Nanobody designs against mouse NUDT22

The target was the Nudix hydrolase domain of the mouse uridine diphosphate glucose pyrophosphatase NUDT22.

Target sequence: ADPLGVGAALVTADDFLVFLRRSQQVAEAPGLVDVPGGHPEPQALCSGGIPRHKDLPGLLVVRELFSSVLQEICDEVNLPLHTLSQPLLLGIACNETSAGRASAEFYVQCSLTSEEVRSYYLSGGPEAHESTGIIFVETQRVQRLQETEMWAQLCPSAKGAILLYNRH

Starting nanobody, numbered sequentially along the chain: EVKLVESGGGLVQPGGSLRLSCAASGRTSGLYIMGWYRQTPGKQRDLVAGISRDGSTEYGDSVKGRFTISRDNTKNTVYLQMNSLKPEDTAVYYCAAELPPSPGIYEFGYWGQGTQVTVSS

All structures and changes in binding described here came from computation, and none was measured.

Design 1. Ile105Phe+Tyr106Met+Phe108Arg, all in the binder's CDR3, was predicted to bind worse than the starting design, which remained the incumbent. The swaps added an aromatic ring at 105, removed those at 106 and 108, and introduced a positive charge. Neither sequence could be placed reliably on the target, so the loss could not be traced to any contact.

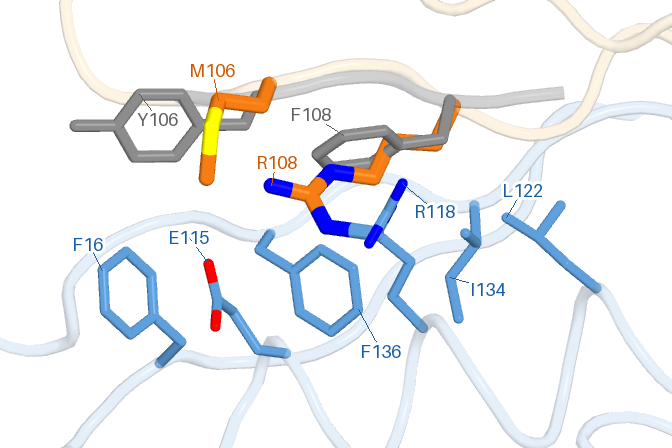
Phe108Arg and Tyr106Met are shown with target Phe16, Arg118, Leu122 and Phe136, with old side chains in gray, new ones in orange and target residues in blue. Each close-up shows one of several predicted models, with close polar atoms joined by dashes; the description keeps to bonds found in a majority of the models.

Design 2. Tyr106Ile+Phe108Ile was predicted to impair binding relative to the start. Both CDR3 positions stayed hydrophobic but traded flat rings for smaller, branched side chains. Hydrophobicity alone may have been insufficient at one or both, though there was no dependable model of the complex to confirm this.

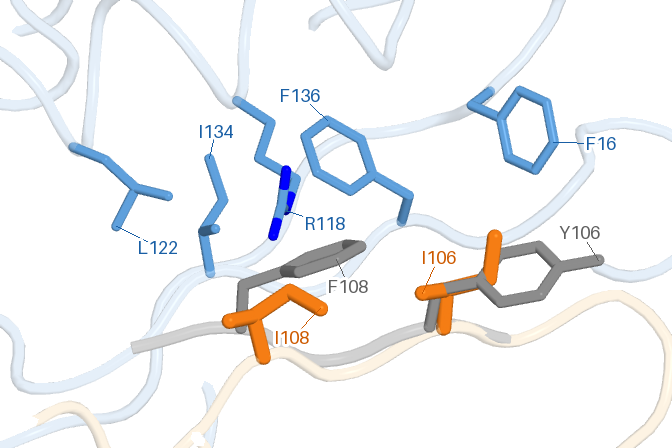
Tyr106Ile and Phe108Ile are shown with target Phe16, Arg118, Leu122, Ile134 and Phe136.

Design 3. With Gly104Asn+Tyr106Trp, predicted binding was reduced. CDR3 lost a glycine, which permits unusual backbone turns, and gained a bulkier ring nearby. The binder's position remained uncertain, and either swap could have been responsible.

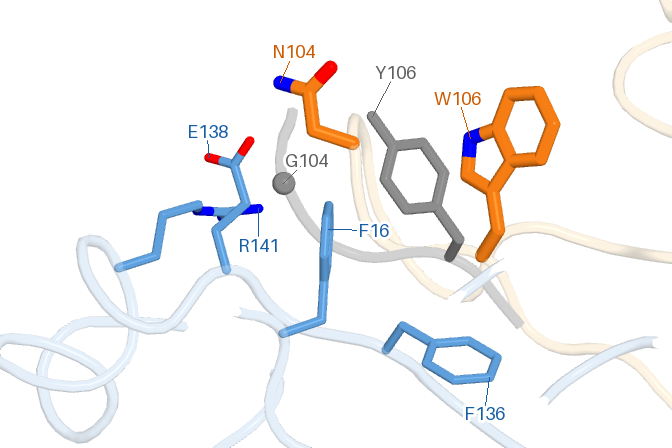
Gly104Asn and Tyr106Trp appear with target Phe16, Faith-free view of Phe136, Glu138 and Arg141.

Design 4. Gly104Glu+Glu107Val+Phe108Trp was also predicted to bind worse than the start. In effect it moved a negative charge earlier in CDR3 and enlarged the ring at 108. No trustworthy arrangement of the two proteins emerged to explain the result.

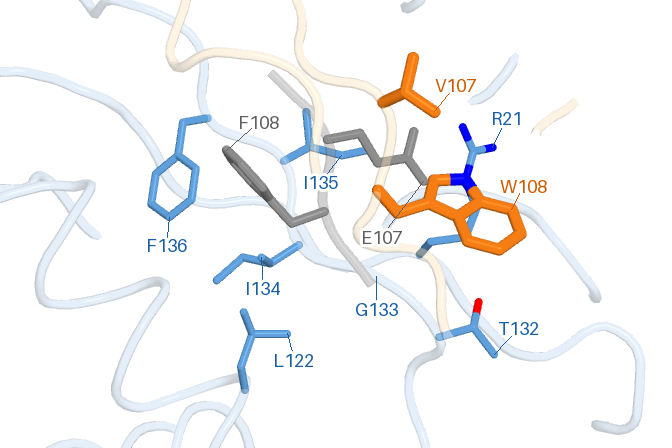
Glu107Val and Phe108Trp are drawn with target residues including Arg21, Leu122, Ile134, Ile135 and Phe136.

Design 5. Pro103Glu+Gly104Gln reduced predicted binding. A proline and glycine pair, common in tight turns, gave way to two long polar residues. This may have altered the shape of CDR3, but the binding geometry was still unresolved.

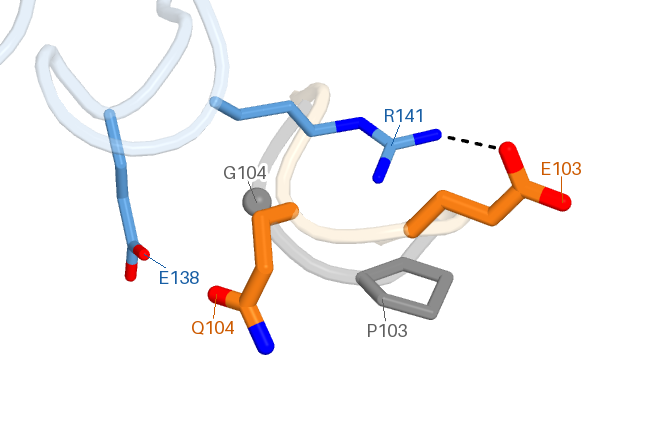
Pro103Glu and Gly104Gln are shown beside target Glu138 and Arg141.

Design 6. Pro103Glu alone left predicted binding essentially unchanged, and the start remained the incumbent. The complex was again poorly defined. Comparison with design 5 suggested that the loss there came from replacing binder Gly104, at least alongside Glu103.

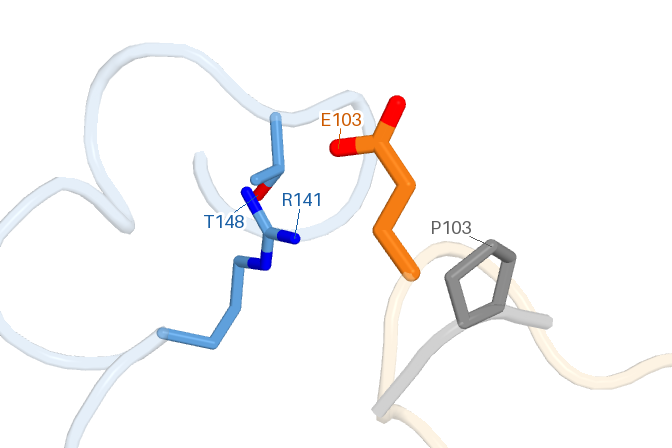
Pro103Glu is shown with target Arg141 and Thr148.

Design 7. Ile105Val was predicted to bind about as well as the start and was not kept. It shortened a CDR3 side chain by one carbon while preserving its branched, hydrophobic character. With neither version convincingly docked, this said little about the position's role.

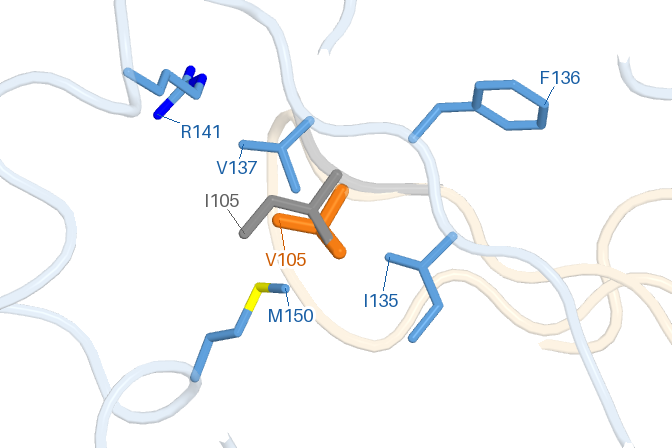
Ile105Val appears among target Ile135, Phe136, Val137, Arg141 and Met150.

Design 8. Gly30Asn+Glu58Asn, in CDR1 and CDR2 respectively, was predicted to improve binding greatly and became the incumbent. For the first time the binder took up a well-defined position, yet neither asparagine made a lasting contact with the target. The benefit may have been indirect, through a less flexible CDR1 or the removal of a negative charge from CDR2. The contacts did not explain it, and neither swap was tested alone. Both were carried forward.

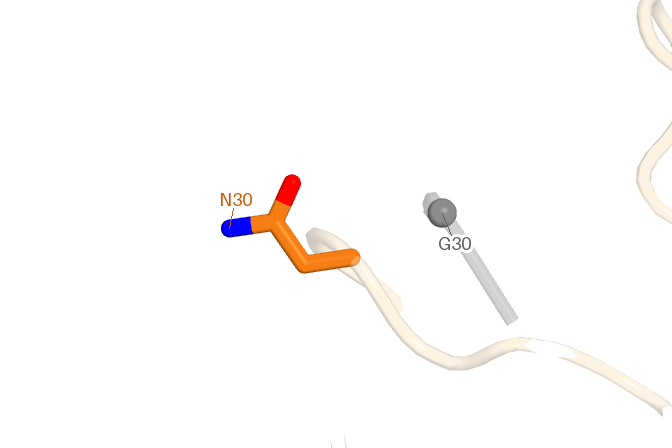
Gly30Asn is shown with no target residue close enough to be drawn.

Design 9. Ile33Glu, in CDR1, was predicted to bind worse than the new incumbent. The isoleucine had made no persistent contact, and the glutamate only grazed Arg118, on a target helix. Meanwhile binder Glu98 gained a salt bridge to that arginine. The new charge pair apparently did not repay the cost of the swap, which may have come from losing a hydrophobic side chain or gathering two acids near one site.

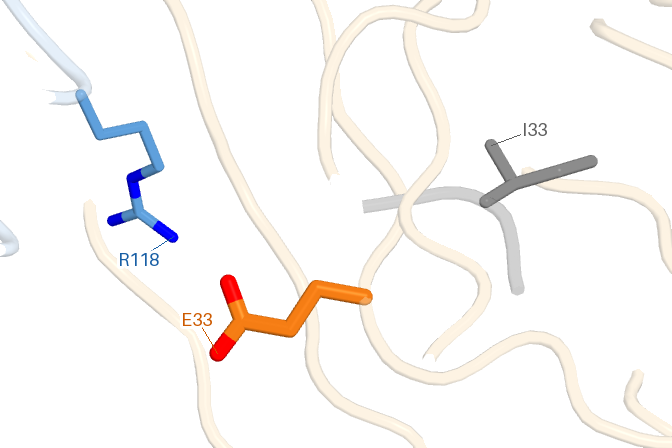
Ile33Glu is shown with target Arg118, with the old binder laid onto the new pose.

Design 10. Pro103Glu, now made on design 8, was predicted to impair binding. Both proline and glutamate hydrogen bonded to target Arg141 through the binder's backbone, and the acidic side chain added no salt bridge. The swap may therefore have given up proline's rigidity in CDR3 with nothing in return.

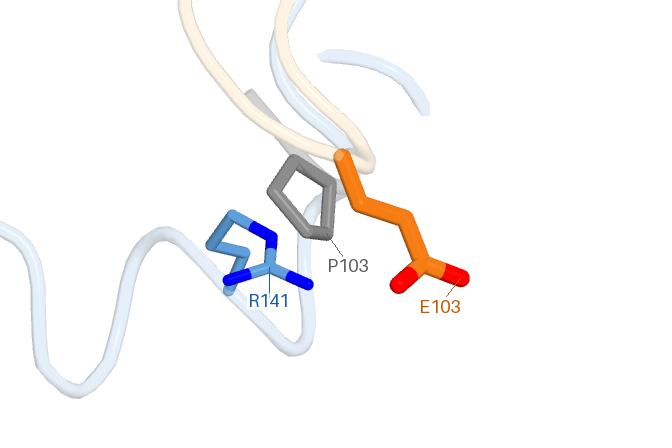
Pro103Glu is drawn beside target Arg141.

Design 11. With Asp54Gly+Pro103Glu, predicted binding was sharply reduced. In the incumbent, Asp54 in CDR2 had no stable contact with the target, while the backbone of Pro103 bonded to target Arg141. After the swaps, the binder could no longer be placed with any certainty. The drop exceeded that for Pro103Glu alone, suggesting that Gly54 added a cost in this background, perhaps by loosening CDR2.

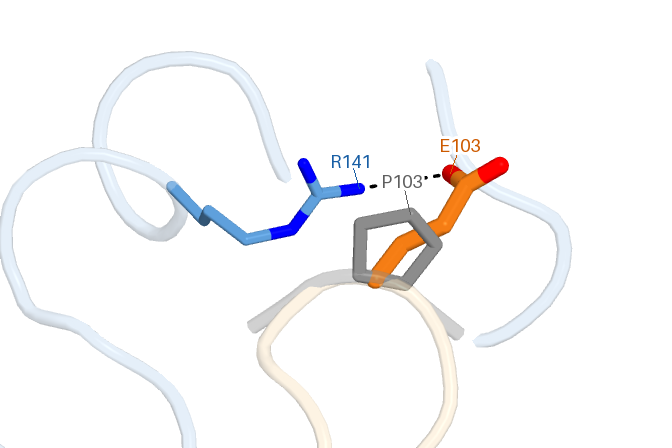
The Pro103Glu swap of this pair is shown with target Arg141.

Design 12. Asp54Gly+Pro101Leu+Pro103Glu was predicted to bind far better than design 8, and all three swaps passed into the new incumbent. Pro101 in CDR3 had made no consistent contact, whereas Leu101 lay against target Ile135 and Met150. Gly54 stayed out of steady contact, and Glu103 kept the backbone bond to target Arg141. Other CDR3 contacts shifted: binder Glu107 settled against target Arg21 and Gly133, while binder Gly104 lost its backbone hydrogen bond with target Glu138. Binder Tyr106 also lost its packing against target Phe16 and its backbone bond with target Phe136. Only Pro101Leu separated this design from design 11, so the leucine accounted for the turnaround. Its branched hydrocarbon side chain probably suited the nonpolar patch it reached, enough to outweigh the lost bonds.

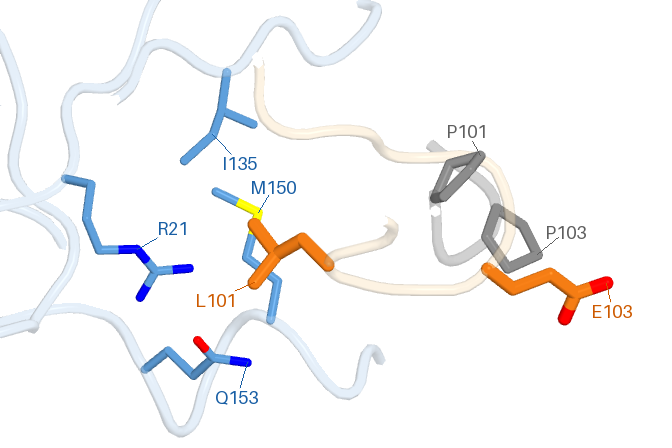
Pro101Leu and Pro103Glu are shown with target Arg21, Ile135, Met150 and Gln153, with the old binder laid onto the new pose.

Design 13. Ile33Glu+Glu98Leu+Glu103Val was predicted to impair binding severely. In the incumbent, neither Ile33 in CDR1 nor Glu98 in CDR3 had engaged the target steadily, and Glu103 had bonded to target Arg141 through its backbone. The variant added an acid to CDR1 and replaced two in CDR3 with hydrophobic residues. It yielded no reliable complex, and the loss could not be assigned to one swap.

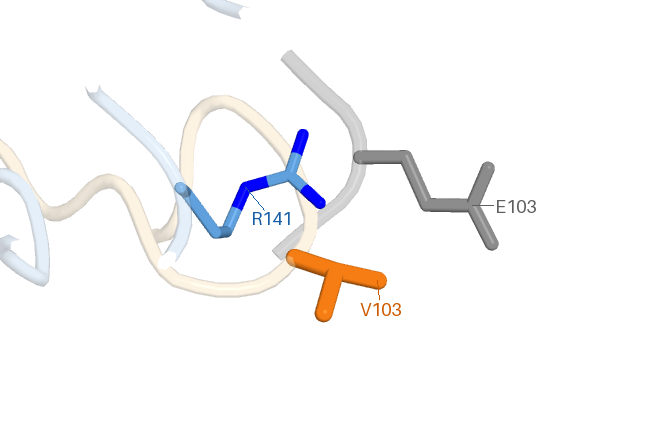
Glu103Val appears with target Arg141, with the old binder superimposed on the new pose.

Design 14. Ile33Glu alone, made on design 12, greatly reduced predicted binding. Where the isoleucine had lacked a regular contact, the glutamate formed a salt bridge with target Arg118. Binder Arg45 gained another with target Glu127, and binder Ser102 hydrogen bonded to the backbone of target Glu149. However, binder Phe108 exchanged its packing against target Phe136 for Leu122, and binder Arg45 and Glu107 lost their packing against target Ser123 and Gly133, respectively. As in design 9, an acid at 33 brought a salt bridge to Arg118 and a poorer prediction. Exposed charge pairs compete with water, and here they may have been worth less than the packing that was disturbed.

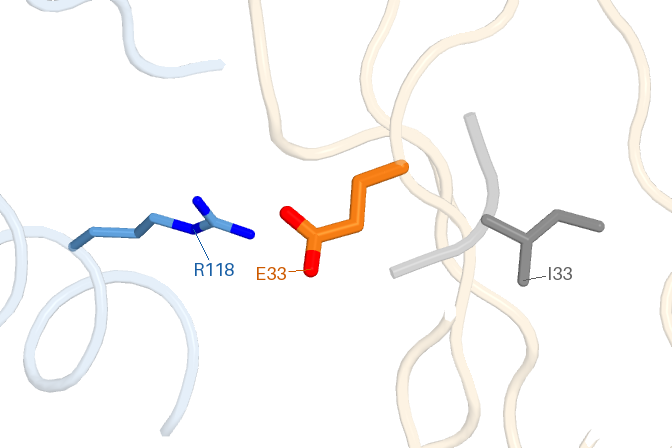
Ile33Glu is drawn with target Arg118.

Design 15. Glu103Trp was predicted to bind much worse than the incumbent. The glutamate's contact had been its backbone hydrogen bond to target Arg141, and with tryptophan the binder had no settled placement. A bulky ring may have been incompatible with the bound shape of CDR3. A position that touched the target through its backbone was evidently still sensitive to its side chain.

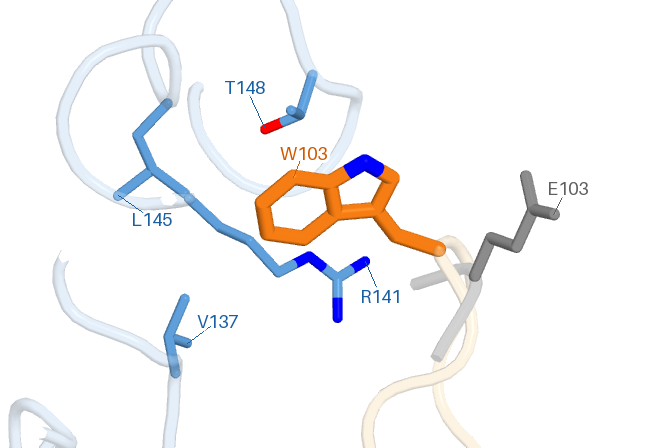
Glu103Trp is shown with target Val137, Arg141, Leu145 and Thr148.

Design 16. Phe108Tyr, in CDR3, improved predicted binding and became the incumbent. The phenylalanine had rested against target Arg118 and Phe136 while forming a backbone-to-backbone hydrogen bond with Ile134 on a target strand. Tyrosine preserved all of this and added a hydrogen bond to Arg118 and packing against Ile134. The likely advantage was that its hydroxyl gave the arginine a polar partner while the ring kept its existing contacts.

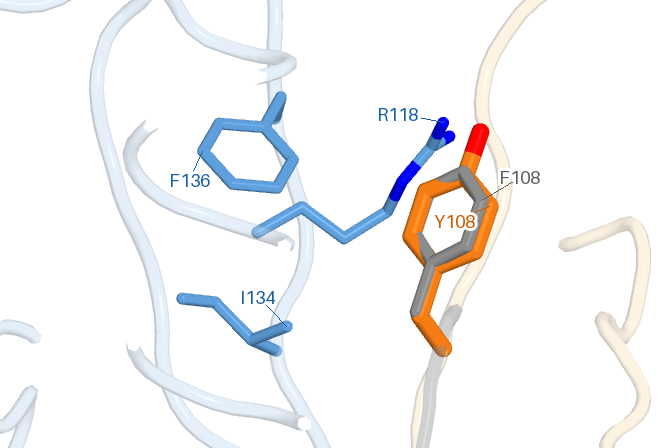
Phe108Tyr appears with target Arg118, Ile134 and Phe136.

Design 17. Leu101Pro, restoring the original CDR3 residue, was predicted to bind far worse than design 16. The leucine had packed against target Ile135, and the proline held no lasting contact. Binder Gly104 regained its backbone bond with target Glu138, and binder Tyr106 returned to target Phe16, while binder Glu107 lost its packing against target Arg21. In the framework, Gln44 traded its hydrogen bond to target Ser123 for contact with Gly124, and Arg45 ceased packing against Ser123. This partial reversal of design 12 supported the inference that Leu101 both supplied a hydrophobic contact and influenced how the rest of the loop lay.

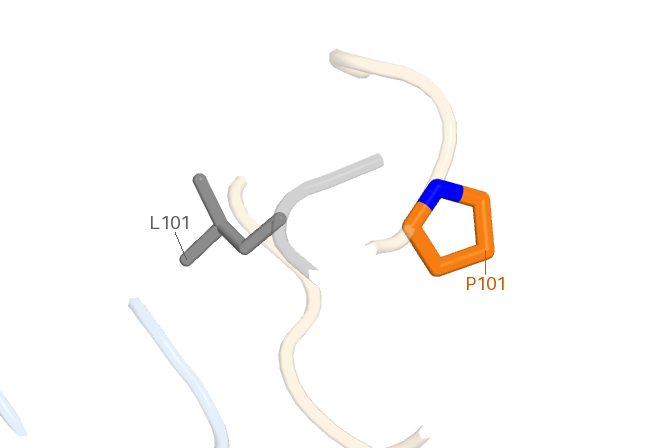
Leu101Pro is shown with the old binder laid onto the new pose and no target residue near enough to be drawn.

The best design overall was design 16, carrying Gly30Asn+Asp54Gly+Glu58Asn+Pro101Leu+Pro103Glu+Phe108Tyr. It was predicted to bind far better than the start, and its interface was modelled with confidence.

Final sequence: EVKLVESGGGLVQPGGSLRLSCAASGRTSNLYIMGWYRQTPGKQRDLVAGISRGGSTNYGDSVKGRFTISRDNTKNTVYLQMNSLKPEDTAVYYCAAELPLSEGIYEYGYWGQGTQVTVSS

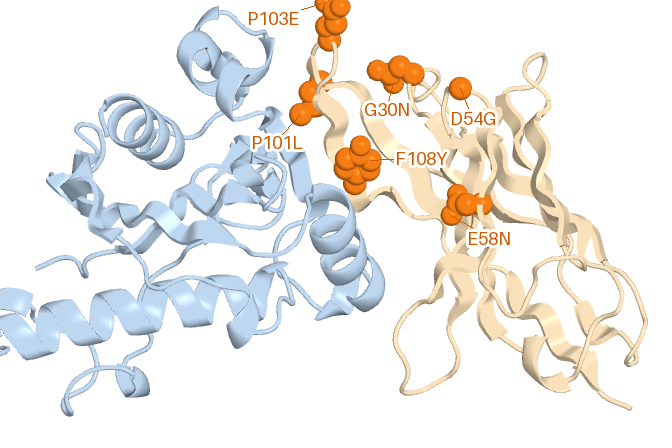
The whole final complex is shown with the target in pale blue, the binder in pale orange and the side chains that differ from the start as orange spheres.

The predictions favored a binder whose CDR3 lay along the target strand from Thr132 to Val137. The best-supported choices were leucine at 101, against target Ile135, and tyrosine at 108, which packed against target Arg118, Ile134 and Phe136 and hydrogen bonded to the first two. The final model also suggested keeping a hydrophobic residue at 105, where isoleucine met target Val137, Arg141 and Met150, and an acid at 107 for the salt bridge to target Arg21. Binder position 103 supplied a backbone bond to target Arg141, with no evidence that glutamate itself helped.

The binder's framework formed a second patch, never tested by swaps. Its aromatic Tyr37 and Trp111 covered target Leu122, with Trp111 also reaching Pro126, while its Gln44 side chain and Arg45 backbone hydrogen bonded to target Ser123. Away from the contacts, the predictions favored binder Asn30 and Asn58 as a pair, whereas Gly54 was carried along without a demonstrated benefit. They disfavored glutamate at 33, proline at 101 and tryptophan at 103, and extra salt bridges were no reason to accept a swap that disturbed the packing along the target strand.